# Shaping a nanobody to a helical face of a plasmid stabilization protein

An arginine stands out among the acidic and hydrophobic side chains on one helical face of this target, a plasmid stabilization protein from Micrococcales.

Target sequence: MTARRVVSTRRADEDIVRALEGYLEAEAREAASDLIQALQDARDLLSMHPSLGSARHAAETGILELRSLALRRFPFILFYTDDADAVRIHRVLHSSRDLPAELTGD

Starting nanobody: DVQLQASGGGSVQAGGSLRLSCVASQNIDEPIILGWYRQVPGSQRERVALIAGGWISYAGSVEGRFTISRDNAKNSIYLQMNNLKPEDSAVYYCRARGSRAYWGQGTQVTVSS

Predicted complex (target, then binder):
């Protein structure tokens, strides 16, 4: 199998840092460490299997190429596209958020 | 307790470069978030650049000009600051956050026109 390069946008990096800060503020350092590992595992999975994620959110958002991958054991969803140059993670959002609004706007 | 030592500040003309370093006085057990903040007198500390695992976040005002990096073997983080502007003048602080937060004492950066 040919591994794909996986990158994240500035917005996705900010989502990730915010999620980690939330666990640290709640005194949940082990959960924050586990979230980093879950994100790294998801990146590795997408590198080998970029089509694995669901396309269900594409219709709701009007973003044709959009796919989503739920993190194992965490309530976060990675939203990504399989671009020509790389698999690009655009957002990492809590599953309880209003996802269409978060994905199409500020 | 752990002490963070920031260094590498100084005076430079606009357009110049500086590299800040931050080293822990002893090993820090697996910090989750490492980064740089800055502060001008009378203002709150401003987030500049953070690194957590393989993920990096920059303030919009420094994106494309500043680069954060980490050297685990030296227990250090760095901030490469290129194309410096007078508004970048501040005291720069490093921070390590795991179960607790640790702050460096700061290093002054002064950018003249």
């Amino acid at each position: 199998m040919t591994a794909r390069r996986v990158v994240s946008t500035r917005r996705a990096d900010e989502d990730i840092v915010r999620a980690l800060e939330g666990y640290l503020e709640a005194e949940a350092r082990e959960a924050a460490s586990d979230l980093i590992q879950a994100l790294q595992d998801a990146r590795d999975l997408l590198s080998m299997h970029p089509s694995l994620g669901s396309a269900r959110h594409a219709a709701e958002t009007g973003i044709l190429e959009l796919r989503s991958l739920a993190l194992r054991r965490f309530p976060f969803i990675l939203f990504y596209t399989d671009d020509a140059d790389a698999v690009r993670i655009h957002r990492v959002l809590h599953s309880s958020r209003d996802l269409p609004a978060e994905l199409t706007g500020d | 307790d752990v002490q963070l030592q920031a260094s590498g500040g100084g005076s430079v003309q606009a357009g110049g470069s500086l590299r800040l370093s931050c080293v822990a006085s002893q090993n820090i057990d697996e910090p989750i978030i490492l980064g740089w903040y800055r502060q001008v007198p009378g203002s709150q500390r401003e987030r500049v650049a953070l690194i957590a695992g393989g993920w990096i976040s920059y303030a919009g005002s420094v994106e494309g000009r500043f680069t954060i990096s980490r050297d685990n073997a030296k227990n250090s983080i760095y901030l490469q600051m290129n194309n410096l502007k007078p508004e970048d003048s501040a005291v720069y602080y490093c921070r390590a956050r795991g179960s607790r937060a640790y702050w460096g004492q700061g290093t002054q950066v002064t950018v003249s026109s």

All structures here are predicted, and every verdict on binding is computed from them rather than measured. Numbering runs sequentially along each chain, with no antibody scheme. Each variant is built on and compared with the incumbent, the best design so far.

At the start, the binder's I32 and I33 in CDR1 cover the area around target L24, and W55 in CDR2 lies against target I16, L39 and R43. Binder R97 in CDR3 hydrogen-bonds to the backbone of target L24, and binder E30 makes a backbone hydrogen bond with the arginine, target R29.

## The hydrophobic patch and its rim

Per the model, E30Y, S57H and R97H together probably impair recognition of the target. Y30 keeps the backbone bond to target R29, and H57 in CDR2 adds target D13 to its neighbors E14 and V17. H97 still touches target L24 but loses the hydrogen bond, perhaps for lack of reach. Framework R47 also ends up near the like-charged target R18. The starting design stays.

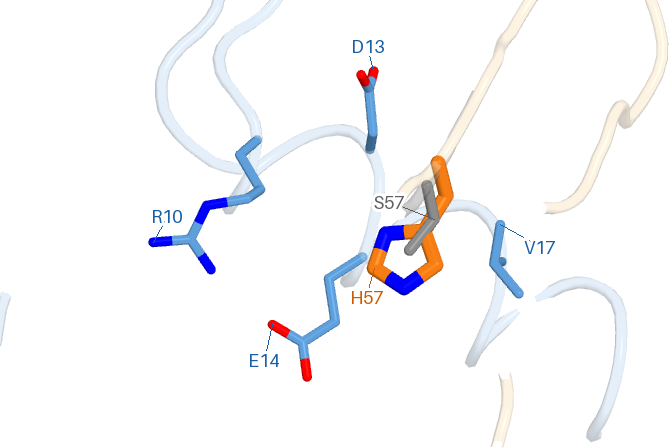
S57H near target R10, D13, E14 and V17, with the old side chain gray, the new one orange and target residues blue. Here and below, any dashes link polar atoms that lie close in one sampled model; the description keeps to bonds found in a majority of the models.

With E30P, L50I and G98L applied, binding is presumably reduced. Even proline keeps the backbone bond to target R29. In CDR2, I50 only grazes target V17, which leucine rested against, while L98 in CDR3 engages target L24 and R29 no more than glycine did. Poorer packing may outweigh a new salt bridge between binder R95 and target E21.

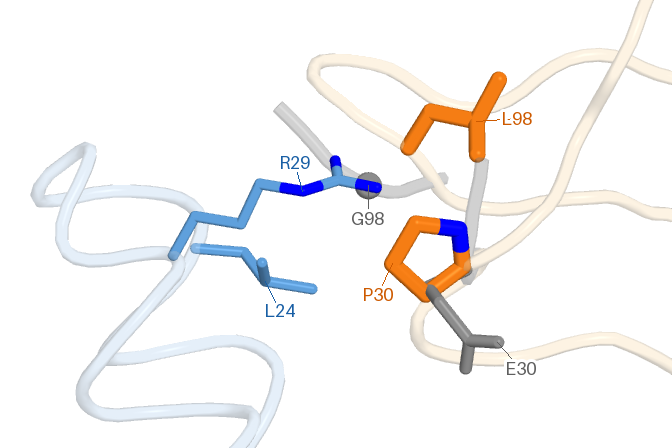
E30P and G98L beside target L24 and R29.

Next come I32L, W55F and G98W, and the predicted hold on the target is far looser. The model cannot place this variant reliably. It reshapes the side chain lying on target L24, R29, A32 and S33, shrinks the ring against target I16 and puts bulk where glycine had none. Any of these could spoil the fit.

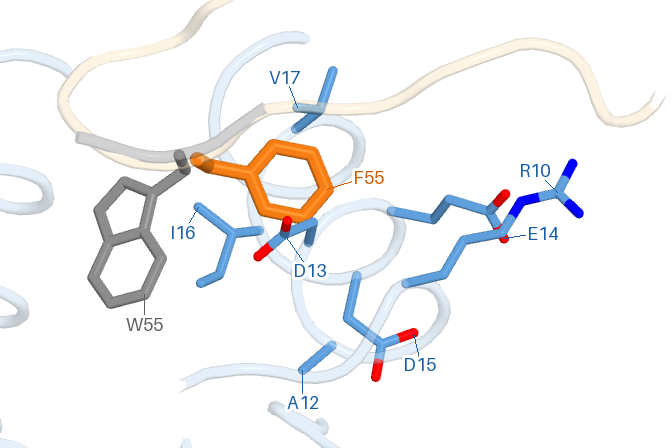
W55F near target D13, E14, I16 and V17, with the variant laid onto the incumbent's pose.

The combination I33R, L50G and R97V is computed to be strongly unfavorable for binding. No dependable pose emerges. I33 lay against target L20, E21 and L24, a largely greasy spot that should suit a charge poorly. Glycine also removes the side chain covering target V17, and valine cannot supply arginine's hydrogen bond.

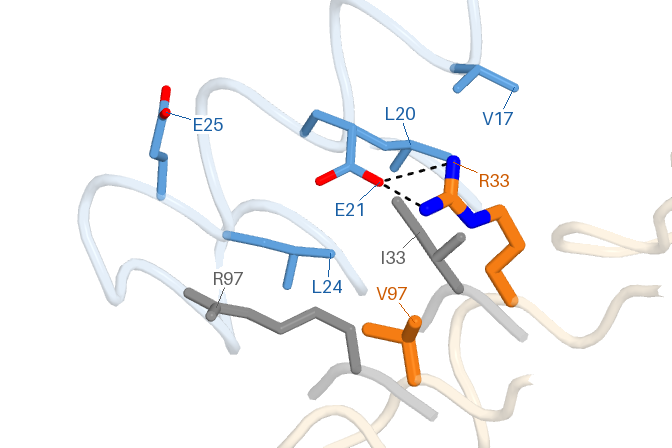
I33R and R97V near target V17, L20, E21, L24 and E25.

## The loops flanking target R29

For this binder, E30I, I56L and R97F are expected to hinder binding severely. The docking becomes uncertain, leaving no new contacts to read. I56 in CDR2 only brushed target D13, so the lost polar groups at 30 and 97 are plausible suspects.

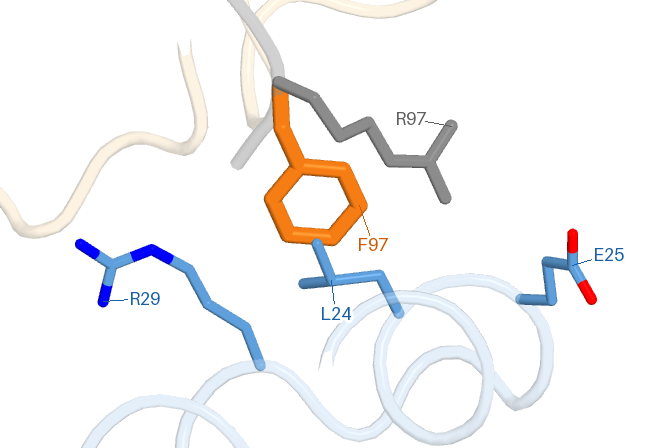
R97F near target L24, E25 and R29, with the variant laid onto the incumbent's pose.

If W55L, G98R and S99N go ahead, the incumbent should remain by far the better binder in the model. Again the placement is unreliable. Leucine offers less surface than tryptophan to target I16 and L39, and R98 brings positive charge near target R29, which CDR3's G98 and S99 only skimmed.

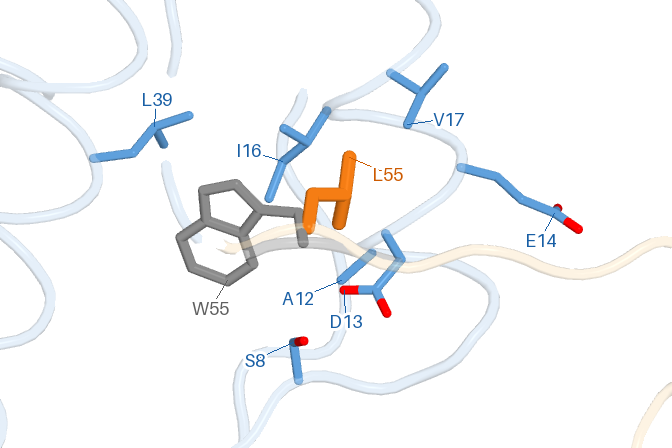
W55L near target D13, I16, V17 and L39, with the variant laid onto the incumbent's pose.

Per the model, R97Y, G98L and S99Y probably weaken recognition. L98 gains a backbone hydrogen bond with target R29, and Y99 leans against that residue. However, binder E30 loses its own bond there, I33 leaves target L20, and Y97 touches target L24 without hydrogen-bonding. CDR3's gains seem to come at CDR1's expense, and the starting design remains the incumbent.

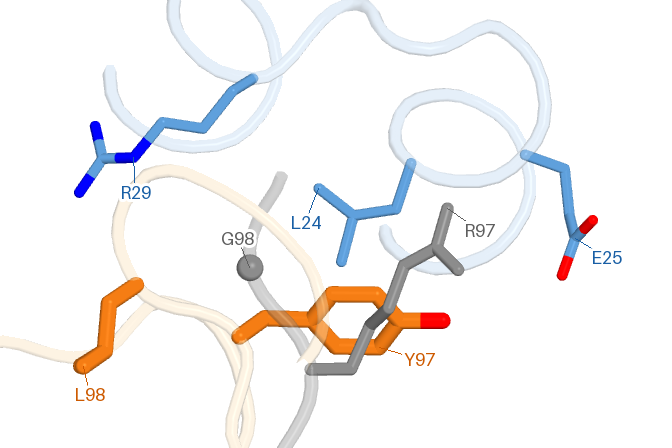
R97Y and G98L beside target L24, E25 and R29.

## CDR1 and CDR2 along the helices

With I32F, G53E and S57K applied, predicted binding is greatly enhanced, and this variant becomes the incumbent. In CDR2, E53 hydrogen-bonds to target S33, where glycine only skimmed nearby I36. K57 trades contact with target E14 and V17 for a salt bridge with D13 and a hydrogen bond to S8. F32 merely grazes target R29, much less contact than isoleucine made.

The pose also shifts. Binder W55 leaves target L39 and R43 and gains V17 and L20, while binder R95 and R97 pair with target E21 and E25, respectively. Better hydrophobic cover and charge matching could explain the gain, but no single substitution can take the credit.

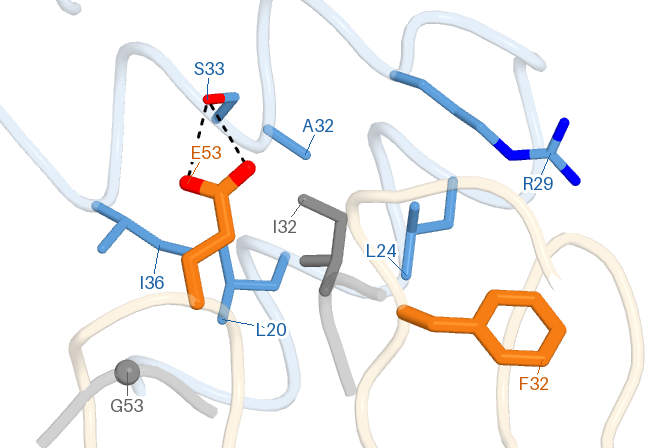
I32F and G53E near target L20, L24, R29, A32, S33 and I36.

The substitutions P31G, I33L and A52D leave the modelled hold much looser. There is no trustworthy pose. Glycine may slacken CDR1 near target R29, leucine changes the shape fitted to target L20 and L24, and aspartate in CDR2 puts a charge beside hydrophobic target I36.

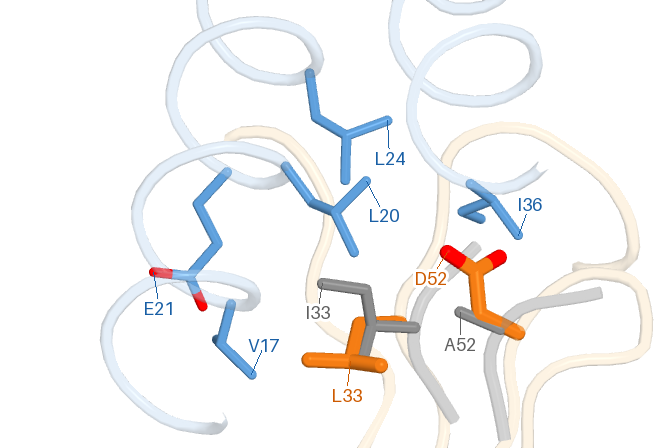
I33L and A52D near target L20, L24 and I36, with the variant laid onto the incumbent's pose.

Together, P31F, W55I and S99R come out as very unfavorable for predicted binding. None of the new side chains keeps a consistent contact. P31 and S99 had little to lose, but W55 spanned target D13, I16, V17, L20 and I36, a surface isoleucine is probably too small to cover.

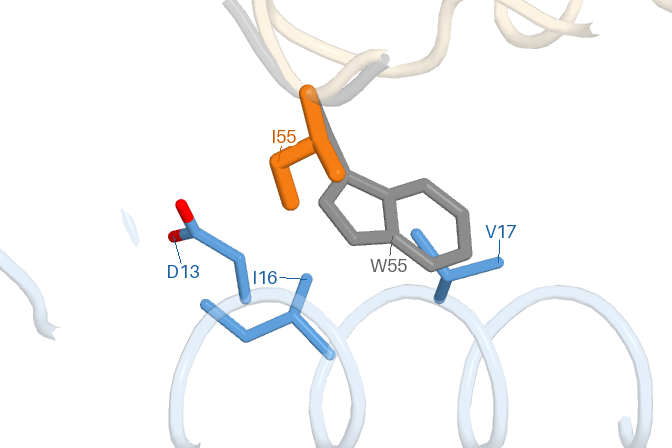
W55I near target D13, I16 and V17, with the incumbent laid onto the new pose.

For this binder, F32T, L50V and G98R hinder binding in the prediction. The smaller T32 and V50 lose their predecessors' light contacts with target R29 and V17. R98, replacing a glycine that brushed target L24, sits close to target R29, where repulsion is likely.

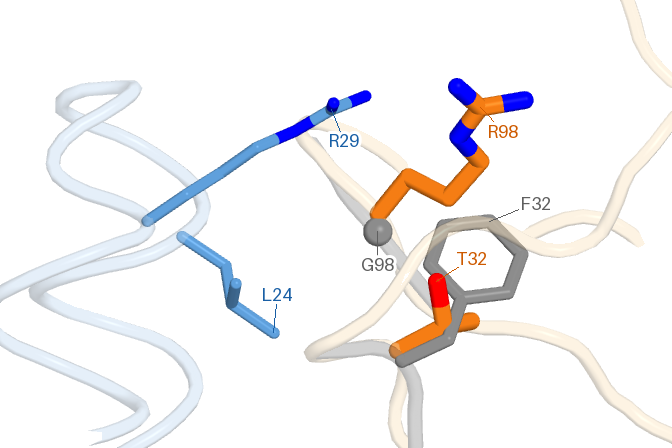
F32T and G98R beside target L24 and R29.

## The acidic ridge and its neighbors

If P31E, R97S and G98R go ahead, the incumbent is predicted to stay far ahead. The model finds no convincing arrangement. Serine cannot reproduce R97's salt bridge with target E25 or its reach across E21, and R98 may again be repelled by target R29. Nothing shows whether E31 pairs with that target arginine.

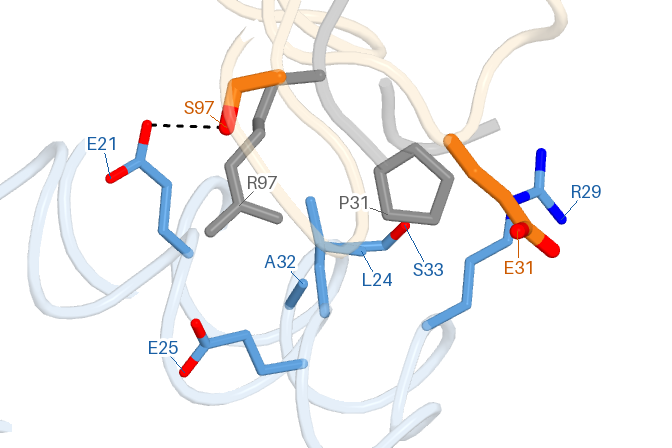
R97S and P31E near target E21, L24, E25, R29 and S33.

Per the model, E30R, L50D and R97N probably impair recognition severely. The pose is unresolved, but all three look chemically mismatched: a positive charge beside target R29, a carboxylate beside target V17, and a short neutral amide facing target E21 and E25.

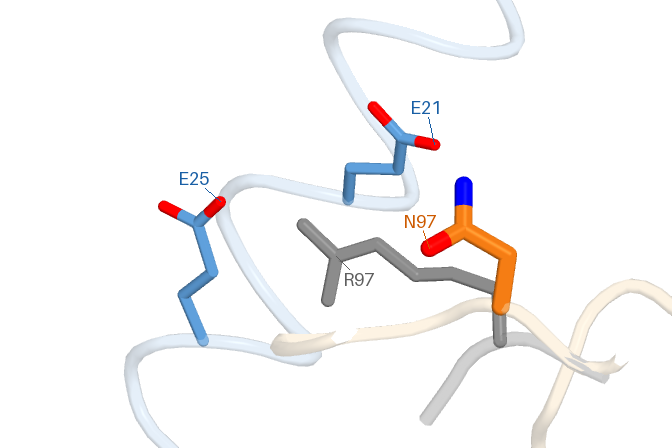
R97N near target E21 and E25, with the variant laid onto the incumbent's pose.

With E30G, R95P and R97K applied, binding is presumably much reduced. No reliable complex is predicted. E30 only brushed target R29, but proline removes R95's salt bridge with target E21 and may distort the base of CDR3. Lysine keeps the charge at 97, though it cannot be judged fairly in this company.

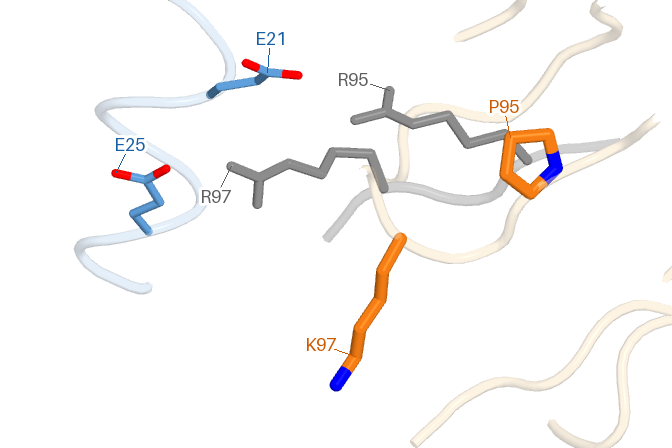
R97K and R95P near target E21 and E25, with the variant laid onto the incumbent's pose.

For E30Y, P31K and L50F, the computed hold is far looser. Y30 loses its light touch on target R29, K31 settles against that residue, and F50 gains contact with target D13 and V17. Meanwhile, binder W55 moves off target D13, V17 and L20 toward L39 and Q40. The larger ring at 50 may be crowding it out.

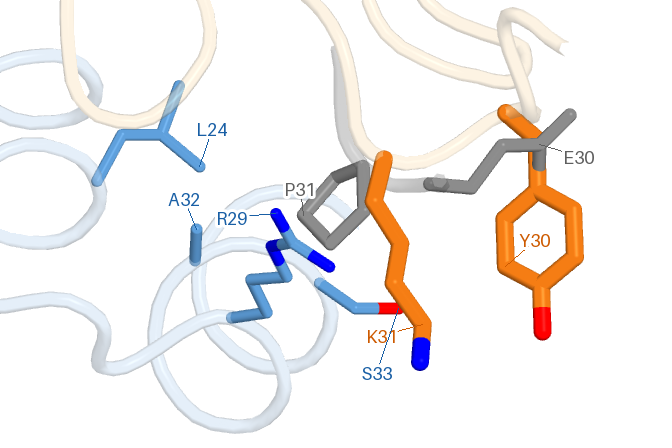
P31K and E30Y near target L24, R29, A32 and S33.

## The edges near target D13 and E25

The set K57L, R97N and S99T is predicted to be unfavorable for binding. L57 still touches target D13 but gives up the salt bridge and the hydrogen bond to target S8. N97 loses the pairing with target E25, and T99 loses serine's faint contacts. With charge pairs gone on both sides, the likely cost is electrostatic.

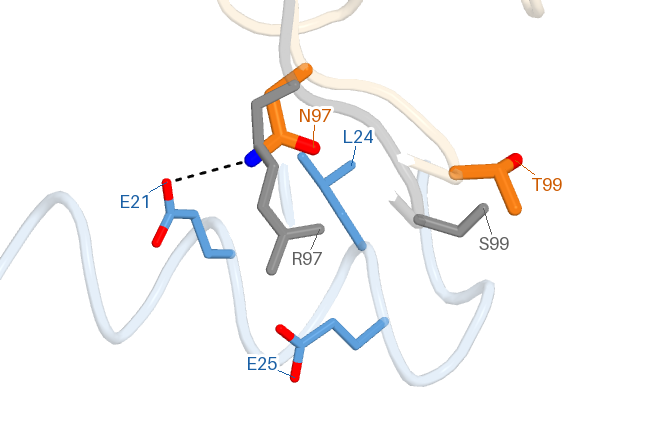
R97N and S99T beside target E21, L24 and E25.

For this binder, P31F, K57L and S99R are predicted to help binding, and all three are kept. R99, where serine only skimmed target L24 and E25, lies along target E25 and E27 and forms a salt bridge with E27. R97 gives up its contact with target E25. F31 just brushes target R29, as proline did, and L57 again gives up lysine's polar bonds, so the new charge pair is the likeliest benefit.

P31F and S99R fared badly earlier alongside W55I, and K57L did so alongside R97N and S99T. That suggests W55 and R97 matter, though neither was changed alone.

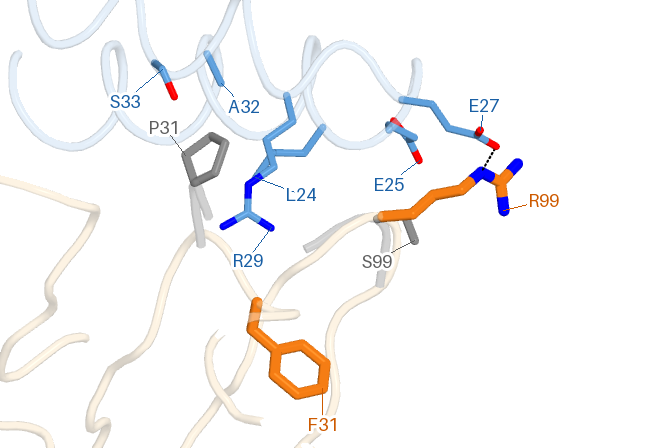
S99R and P31F near target L24, E25, E27, R29 and S33.

## What this surface asks for

This last variant is the best overall, predicted to bind far better than the start and modelled with a confident interface. It carries P31F, I32F, G53E, S57L and S99R.

Final nanobody: DVQLQASGGGSVQAGGSLRLSCVASQNIDEFFILGWYRQVPGSQRERVALIAEGWILYAGSVEGRFTISRDNAKNSIYLQMNNLKPEDSAVYYCRARGRRAYWGQGTQVTVSS

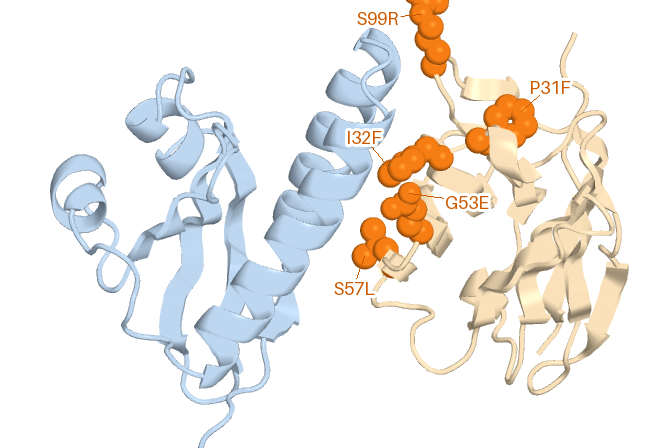
The final complex, with the target pale blue, the binder pale orange and side chains that differ from the start as orange spheres.

The predictions favor a hydrophobic center. Binder W55 covers target I16, V17 and L20, and I33 covers target L20 and L24. In the final model, F32 also lies broadly across target L24, R29, A32, S33 and I36. Every variant replacing W55 or I33 fared much worse, although other substitutions always came along.

Around that center, they favor long, positive CDR3 side chains: R95 and R97 pairing with target E21, and R99 with target E27. Binder E53 supplies a hydrogen bond to target S33, while D29 and E30 hold target R29 through backbone hydrogen bonds. Position 57, beside target D13, accommodates lysine or leucine.

The predictions argue against shrinking W55, stripping CDR3 of its arginines, or placing charges against the hydrophobic patch. They also favor keeping L50 and G98, and in particular avoiding an arginine at 98, next to the target's own R29.